# Editing a minibinder for 3-ketoacyl-ACP reductase, round by round

The target is 3-ketoacyl-ACP reductase, and the binder is a small helical protein.

Target sequence: MRLEDKTVVVTGAAAGIGRATAERCAEEGARVVVTDIDSSGGEAVVETIEDAGGEATFSELDVTDSDQFHAVIDAVAAENGLDVLVNNAGTGHPSSRMEETDESIRDFVMDVNVNGVWNGCHAALPHLKEQGHGAIVNVGSLASILGLPKQAAYSLSKGAVLNFTRAVAAEAGPHGVRANTVCPGFTNTQLVEQYLEGQGDPEEARKEMEAQYPLKRLAEPEEVADAILFLASDEASFVSGHGLVVDGGFSTC

Starting binder sequence: MKDLEKIFGEIYGEYFLLLWVDYALKQNRVALAKKKKSKKIRRYRKAFLRQLVKNLDNPEVREYYEEFIELLKERGREDIIEEVL

The two are predicted to dock like this:
């Protein structure tokens, strides 16, 4: 088991990539702390993990609340130690040209996508450094490496996450702690299904999304979770400061 | 990637909106349940409500709007609707 006896905290773990990450880590022997602002969704993920014979607990967490994040991380570290933090919680914004984007919306995106990652790393690093080992995996995006028109605040936030991770890796490396980013393309989550159901022709909408990718489909959440799992595991022991692109070839052309 | 503006402004555009609306609703649900007093959450909420109203012709957004209105009624906070709109 690739994460045997490791304690893993996952943010945004009630759905999508976060849920798949929590489930895959538990399958590989981790104690998973499922965190999300959605308590009912997060508790359902814990039940799924426990029903499969895994080990998990739930902690409610709004990643934009620094005190709450520190409290959650400190409690985890005190109980079983902390080995891996996966900063997966994130959000988008309404499409608009940069100069027409409401500053409160920009600030919301920055708060979730950037401050949320900062808060997690800020809380976790003292523990990881003291014990002399551990890993941080931050979930970026295609927007970490490509500028997305009409998504300037999102692009700003995800570009920031990628470069911030490099700084964390540089500082944490002397203490045996790695930090990396996963940059996924669009992933077939429940929210994507909800989006497609709201389209006039769901099948055509799906084809349009999929056509953008050389692999001609969206990633499954488990495929992104497998990349996160690799970066979290000792198999990635010399991988730090890296942006691992998991986009079905989208960014190659 | 011939037409990124079409891709991210049209094909994927409403997905980004729904991603935001979903997170904002959940944040507000928790904040109102706990009676949390936060200037930033209140500022985000104003932008959120304005954007819901702006996008009511999208059936998915309309469902989120109705859910948010019911949440405000449940918590005795209809004053928020009047303050913003």

Every structure and outcome below is computed by a prediction model, and none has been tested in the lab.

## Round 1: Y12F/Y15F

Both substitutions sit on the binder's first helix, and each removes a hydroxyl while keeping the ring. Tyr12 packs against the target's Phe186, Met209 and Gln212 and hydrogen-bonds to the backbone of Met209. Tyr15 packs on the target's Phe186, Leu191, Val192 and Tyr195.

If we introduce Y12F/Y15F, what we will see is steady predicted binding, so the starting design stays the best design so far. Phe15 keeps all of its partners. Phe12 loses the hydrogen bond and Gln212 but still meets Phe186 and Met209. The rings probably matter more here than the hydroxyls.

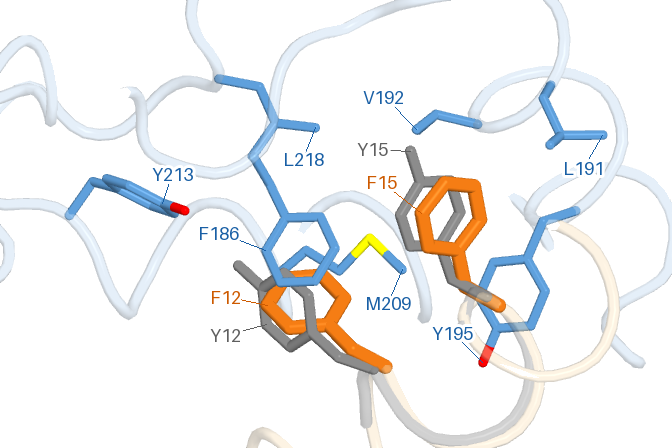
Close-up of Y12F/Y15F, with the old side chains in gray, the new ones in orange, and target residues including Phe186, Leu191, Val192 and Met209 in blue. These views use one predicted model apiece and draw its polar contacts as dashes; some don't hold up in repeat predictions, and the text doesn't count them.

## Round 2: F16M/E60D

Phe16, on the first helix, packs on the target's Gln151, Tyr154 and Phe186. Glu60, on the third helix, hydrogen-bonds to the target's Gln194. One substitution swaps a ring for a flexible chain, and the other shortens an acid.

In the F16M/E60D variant, the predicted bond with the target is about as strong as in the best design so far, which stays unchanged. Met16 touches the same three residues, while Asp60 only grazes Gln194 and its neighbors. Methionine is still greasy enough, it seems, to fill the spot.

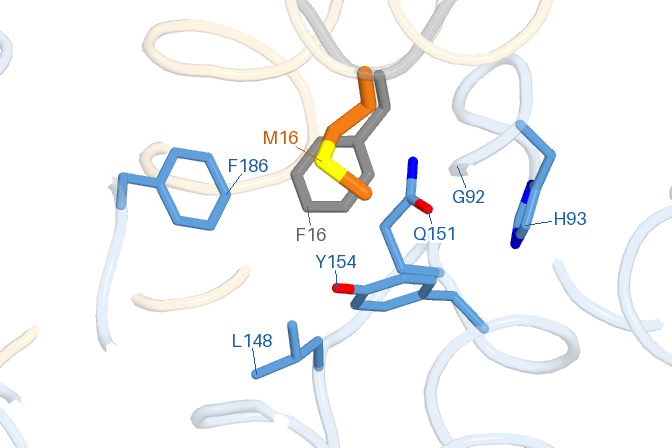
Close-up of F16M beside the target's Gln151, Tyr154 and Phe186.

## Round 3: A47L/E60K

Ala47, on the second helix, sits at the edge of the target's Asp102, Ser104 and Ile105 with little real contact. A47L makes it bulkier. E60K reverses the charge at the residue that hydrogen-bonds to the target's Gln194.

With A47L/E60K in place, the binder plausibly binds the target much worse, according to the model, and neither substitution is kept. Leu47 gains no firm contact, and Lys60 has no lasting partner on the target. Losing the Gln194 contact may contribute, but the contacts don't explain so large a drop, nor do they say which substitution is to blame.

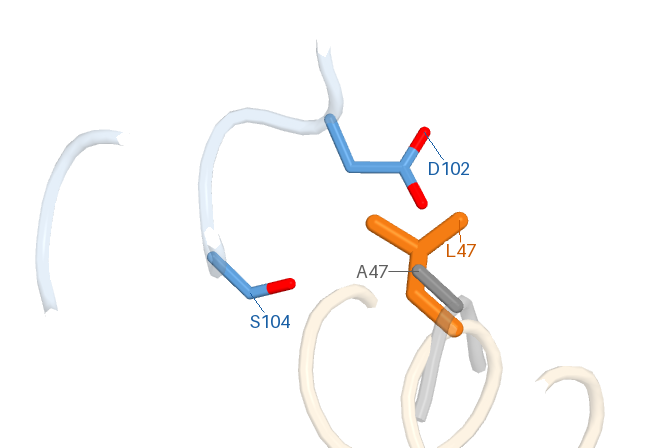
Close-up of A47L near the target's Asp102 and Ser104, with the old binder laid onto the new pose.

## Round 4: Y15F/L19M

Y15F returns, this time with L19M one helical turn along. Leu19 packs on the target's Thr91, Gly92 and Leu191, and its backbone hydrogen-bonds to Thr91.

If we introduce Y15F/L19M, what we will see is, by prediction, steady binding, and the best design so far stands. Phe15 and Met19 both reproduce the contacts of the residues they replace. That fits a simple reading: one greasy side chain stands in for another.

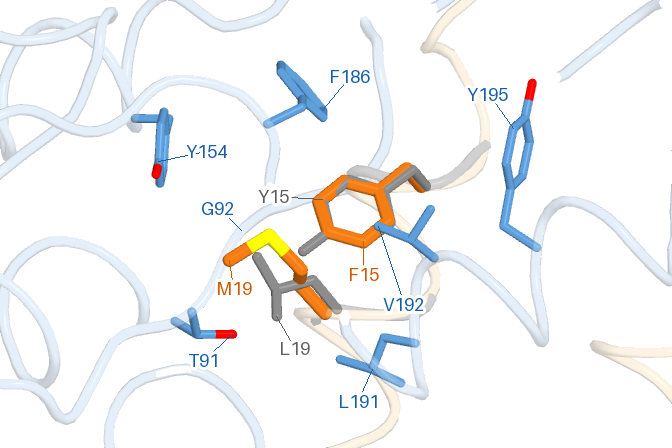
Close-up of Y15F/L19M among the target's Thr91, Gly92, Phe186, Leu191 and Tyr195.

## Round 5: Y12N/Q27R

Y12N puts a small polar side chain where Tyr12 meets the target's Phe186, Met209 and Gln212. Gln27, farther along the same helix, packs on the target's Ile37 and hydrogen-bonds to Asp62 and Thr64. Q27R gives it a positive charge.

In the Y12N/Q27R variant, the modelled bond with the target is about as strong as in the best design so far, so nothing is carried forward. Asn12 keeps only Phe186. Arg27 forms a salt bridge with Asp62, holds Thr64 and also reaches Phe108. The new charge pairing may offset what position 12 loses, though the pair can't prove it.

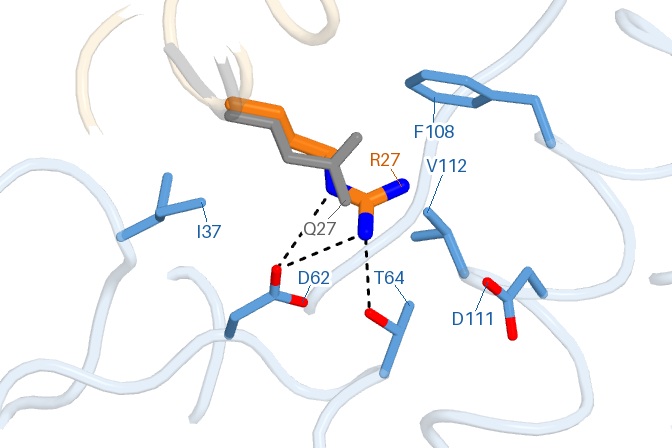
Close-up of Q27R facing the target's Ile37, Asp62, Thr64 and Phe108.

## Round 6: Y12F/W20Y

Y12F is back, now joined by W20Y. Trp20 lies mid-helix against the target's Gly92, His93, Pro94, Ile105 and Phe108.

With Y12F/W20Y in place, the binder plausibly binds the target far worse, the model predicts, and both substitutions are dropped. The whole binder shifts. Tyr20 hydrogen-bonds to the target's Ser104 and keeps Ile105 and Phe108, but leaves Gly92, His93 and Pro94. Elsewhere, binder Glu5 loses its salt bridge with the target's Arg97. Y12F did little harm alongside Y15F, so the smaller ring at 20 is the likelier problem, but no variant isolates it.

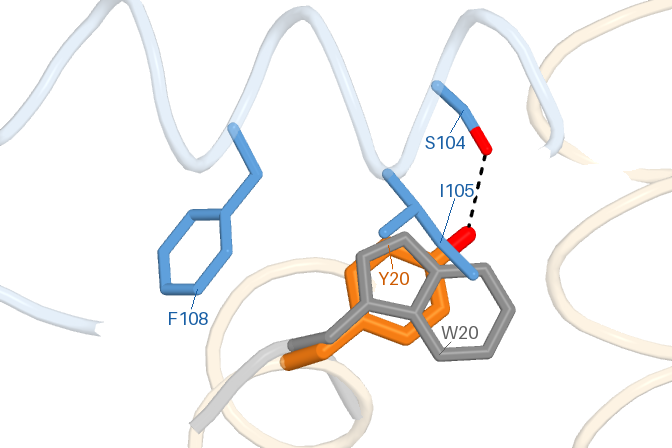
Close-up of W20Y near the target's Ser104, Ile105 and Phe108, with the old binder laid onto the new pose.

## Round 7: L17V/R43F

Leu17, on the first helix, packs on the target's Pro94. Arg43, on the second, forms a salt bridge with the target's Asp107 and hydrogen-bonds to Ser104. L17V trims a greasy side chain, and R43F trades a charge for a ring.

If we introduce L17V/R43F, what we will see is much looser predicted binding, and the best design so far is unchanged. The model no longer settles on a clear placement, so there are no new contacts to read. Losing the positive charge opposite Asp107 is a reasonable suspect, with L17V not ruled out.

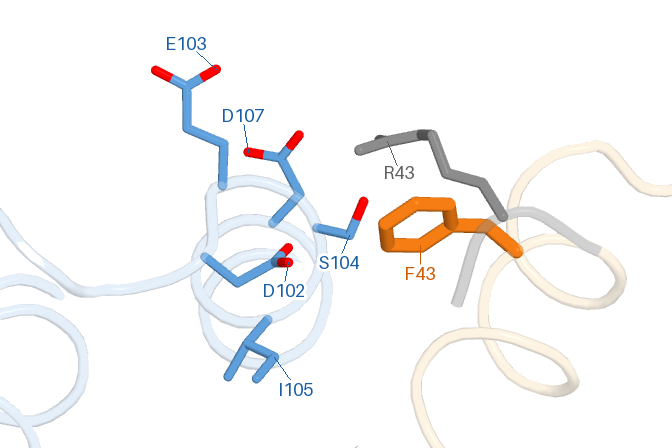
Close-up of R43F by the target's Ser104 and Asp107, with the variant laid onto the earlier design's pose.

## Round 8: W20Q/K40Y

W20Q replaces the large ring that lies against the target's His93, Pro94, Ile105 and Phe108 with a polar chain. K40Y, on the second helix, removes a lysine that forms a salt bridge with the target's Asp111 and hydrogen-bonds to the backbone of Thr64.

In the W20Q/K40Y variant, the bond with the target is predicted to be far weaker than in the best design so far, which remains in place. Again the binder's position is too uncertain for its contacts to be trusted. The variant gives up both an aromatic surface and a charge pairing, and either loss could be costly.

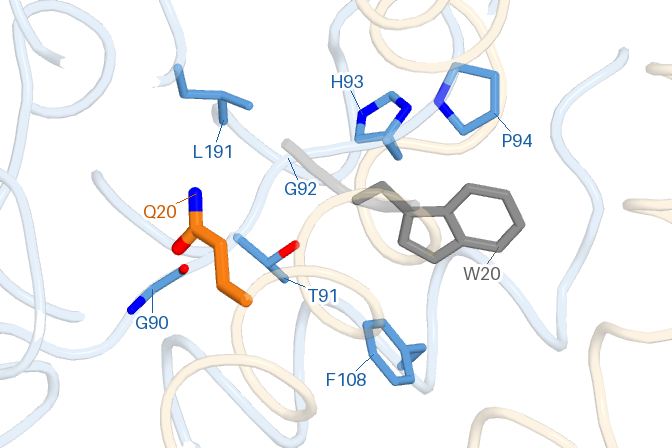
Close-up of W20Q by the target's Gly92, His93, Pro94 and Phe108, with the variant laid onto the earlier design's pose.

## Round 9: E5M/F16N

Glu5, near the start of the first helix, forms salt bridges with the target's Arg97 and Lys150. E5M removes that charge. F16N puts a polar side chain where Phe16 packs on the target's Gln151, Tyr154 and Phe186.

With E5M/F16N in place, the binder plausibly binds the target about the same, as the model sees it, and neither substitution is kept. Met5 has no lasting contact. Asn16 hydrogen-bonds to the target's Gln151, and its backbone pairs with that of His93. This corner can apparently be satisfied by polar contacts as well as greasy ones.

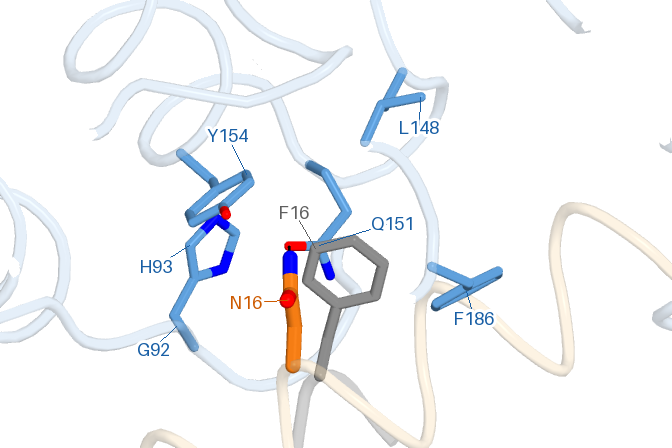
Close-up of F16N with the target's Gly92, His93, Gln151 and Tyr154.

## Round 10: F16W/Q27F

F16W enlarges the ring that meets the target's Gln151, Tyr154 and Phe186. Q27F swaps a side chain that hydrogen-bonds to the target's Asp62 and Thr64 for a greasy ring.

If we introduce F16W/Q27F, what we will see is tighter binding, in the model's estimate. Both substitutions are carried forward in a new best design. Trp16 adds the target's Gly92 and Leu148 to its contacts. Phe27 gives up the hydrogen bonds but packs on Ile37, Asp62 and Phe108. More aromatic surface probably helps, though the two contributions can't be separated.

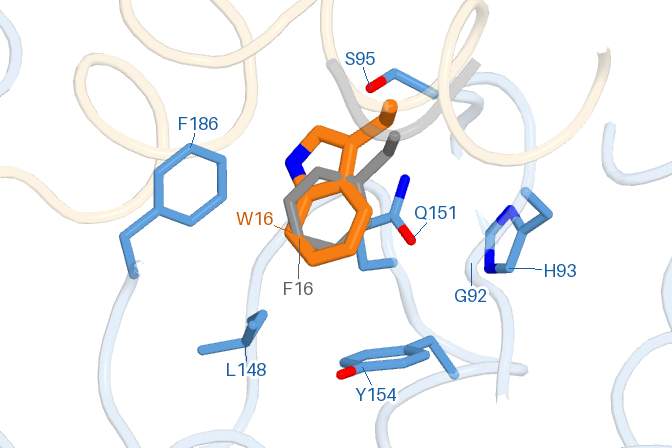
Close-up of F16W among the target's Gly92, Leu148, Gln151, Tyr154 and Phe186.

## Round 11: L19M/W20Y

In the new best design, Leu19 touches only the target's Leu191, having lost Thr91 and Gly92 in the previous round. Trp20 still covers the target's Gly92, His93, Pro94, Ile105 and Phe108. Both substitutions have appeared before, with different partners.

In the L19M/W20Y variant, the computed bond with the target is stronger than in the best design so far, so both substitutions join F16W/Q27F. Met19 regains Thr91 and Gly92, and its backbone hydrogen-bonds to Thr91. Tyr20 keeps everything but Gly92. Methionine's flexibility may help it fit here. The outcome also shows that W20Y is not harmful in every setting.

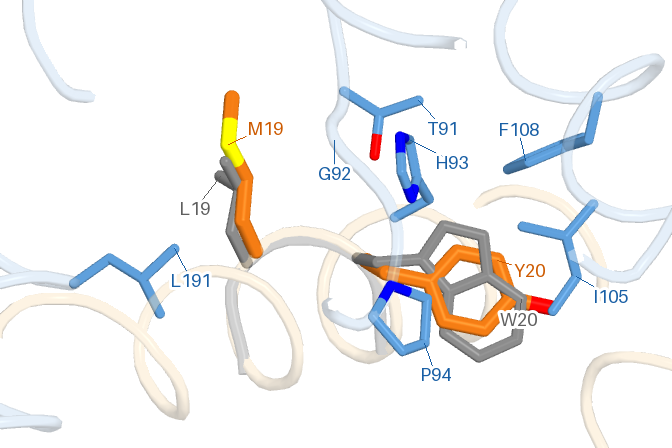
Close-up of L19M/W20Y with the target's Thr91, Gly92, His93, Pro94, Phe108 and Leu191.

## Round 12: F8Y/W16L

Phe8, early in the first helix, packs on the target's Leu148, Phe186 and Phe250. F8Y adds a hydroxyl. W16L replaces the recently gained tryptophan, which packs on the target's Leu148, Gln151, Tyr154 and Phe186.

With F8Y/W16L in place, the binder plausibly binds the target about as well, on the model's reckoning, and the best design so far keeps Phe8 and Trp16. Tyr8 trades Phe186 and Phe250 for Gln151, while Leu16 keeps only Gln151 and Phe186. Both remain largely greasy, which may be enough.

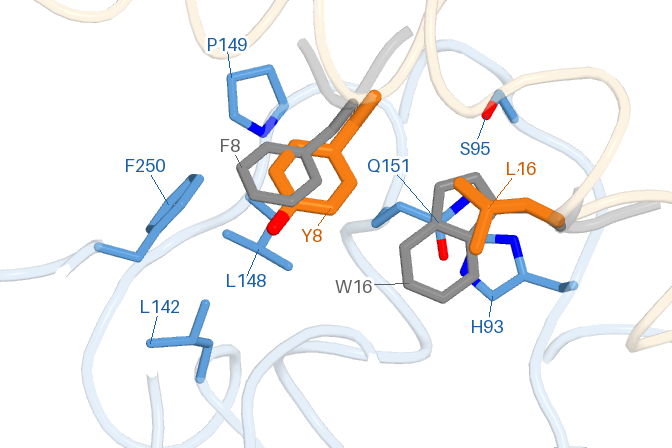
Close-up of F8Y/W16L near the target's Ser95, Leu148, Gln151 and Phe250.

## Round 13: F8M/E14D

F8M tries a flexible chain against the target's Leu148, Phe186 and Phe250. E14D shortens an acid that only skims the target's Tyr195.

If we introduce F8M/E14D, what we will see is steady binding, at least in the prediction, and the best design so far holds. Met8 keeps Leu148 and Phe186, and Asp14 sits more firmly on Tyr195. Position 8 again seems content with a different greasy side chain.

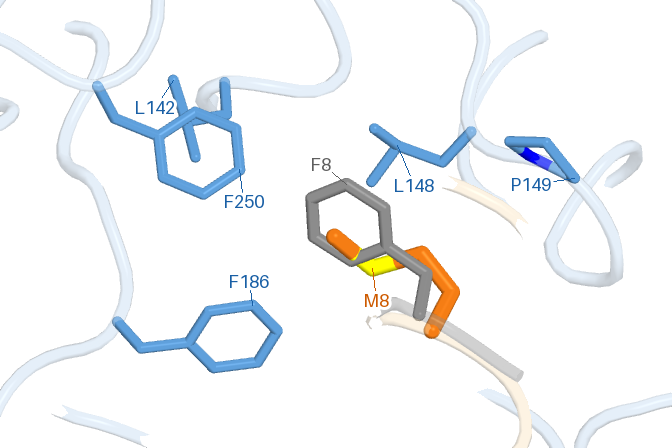
Close-up of F8M beside the target's Leu148, Phe186 and Phe250.

## Round 14: Y15F/Y23L

Y15F appears once more, now with Y23L. Tyr23, toward the end of the first helix, packs on the target's Gly90, Thr91, Phe108 and Val112.

In the Y15F/Y23L variant, the bond with the target is expected to be far weaker than in the best design so far, and neither substitution is kept. The model loses a clear placement, so its contacts can't be read. Since Y15F was tolerated twice in the earlier design, the lost ring at 23 is the likelier cause.

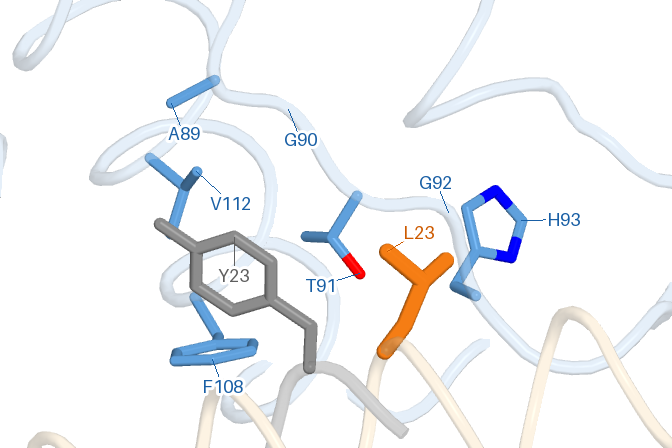
Close-up of Y23L near the target's Gly90, Thr91, Phe108 and Val112, with the variant laid onto the earlier design's pose.

## Round 15: L17Y/A24D

L17Y puts a larger ring against the target's Pro94. A24D places a negative charge where small Ala24 packs on the target's Phe108.

With L17Y/A24D in place, the binder plausibly binds the target much worse, the model suggests, and the best design so far is unchanged. Yet Tyr17 still touches Pro94, and Asp24 still touches Phe108. A charge against a greasy ring is a poor match, but the contacts alone don't account for the size of the loss.

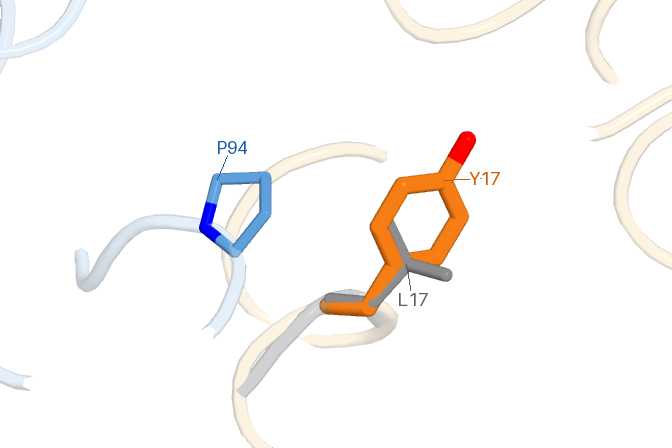
Close-up of L17Y against the target's Pro94.

## Round 16: E14R/E60Y

E14R reverses the charge beside the target's Tyr195. E60Y replaces the acid that hydrogen-bonds to the target's Gln194 with a ring.

If we introduce E14R/E60Y, what we will see is predicted binding that holds steady, so neither substitution is adopted. Arg14 packs on Tyr195. Tyr60 packs on Gln194, Tyr195 and Gly198 and hydrogen-bonds to the backbone of Gln194 and Gly198. The added contact brings no clear gain, and the model doesn't show why.

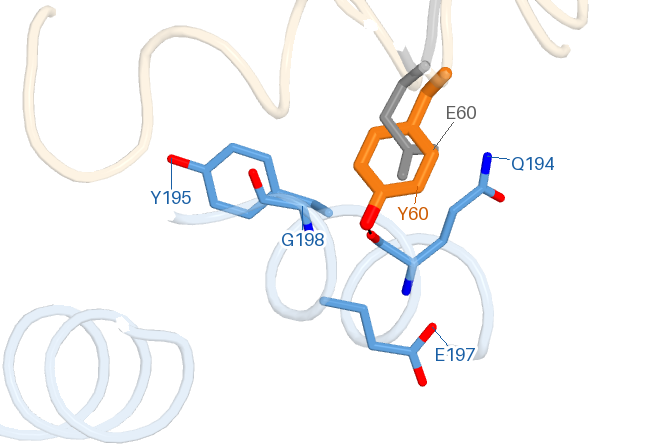
Close-up of E60Y with the target's Gln194, Tyr195 and Gly198.

## The final design

The best design overall is the one from round 11, carrying F16W/L19M/W20Y/Q27F. It is predicted to bind better than the starting design.

Final binder sequence: MKDLEKIFGEIYGEYWLLMYVDYALKFNRVALAKKKKSKKIRRYRKAFLRQLVKNLDNPEVREYYEEFIELLKERGREDIIEEVL

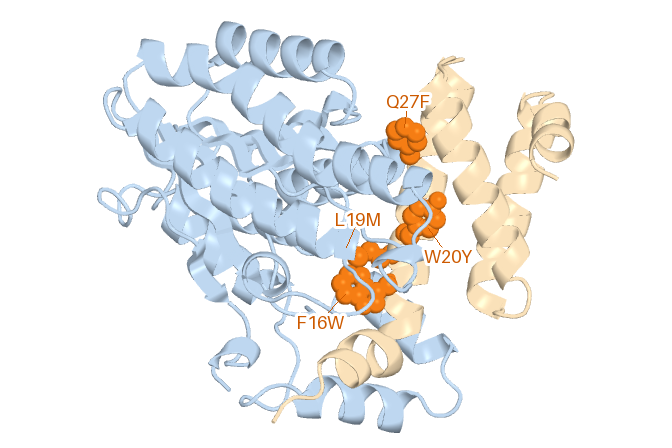
The whole final complex, with the target in pale blue, the binder in pale orange, and the side chains that differ from the start as orange spheres.

## What this target wants from a binder

The predictions favor a first helix with a greasy, largely aromatic face. Positions 8, 12, 15 and 16 line the target's Leu148, Phe186 and Met209 region. They accept several replacements, even asparagine at 12 or 16, so they are good places to explore. Tryptophan at 16 came with a gain, but only alongside Q27F.

Farther along, positions 19, 20 and 23 meet the target's Thr91, Pro94, Phe108 and Leu191. Methionine suits 19. An aromatic looks wise at 20, where tyrosine's fortunes depended on its companions and glutamine appeared only in a failing pair. Keeping tyrosine at 23 is prudent. Position 27 takes arginine or phenylalanine, since the target offers both Asp62 and greasy surface there.

The second helix faces acidic residues on the target, so positive charges belong at 40 and 43, opposite Asp111 and Asp107. The predictions turned sharply worse when either was replaced, though always with a second substitution.

The model's warnings are lysine at 60, extra bulk at 47, and a negative charge at 24 beside Phe108. Changes at 17 also deserve caution. Each of these came in a pair, so they are suspects to test singly, not settled rules.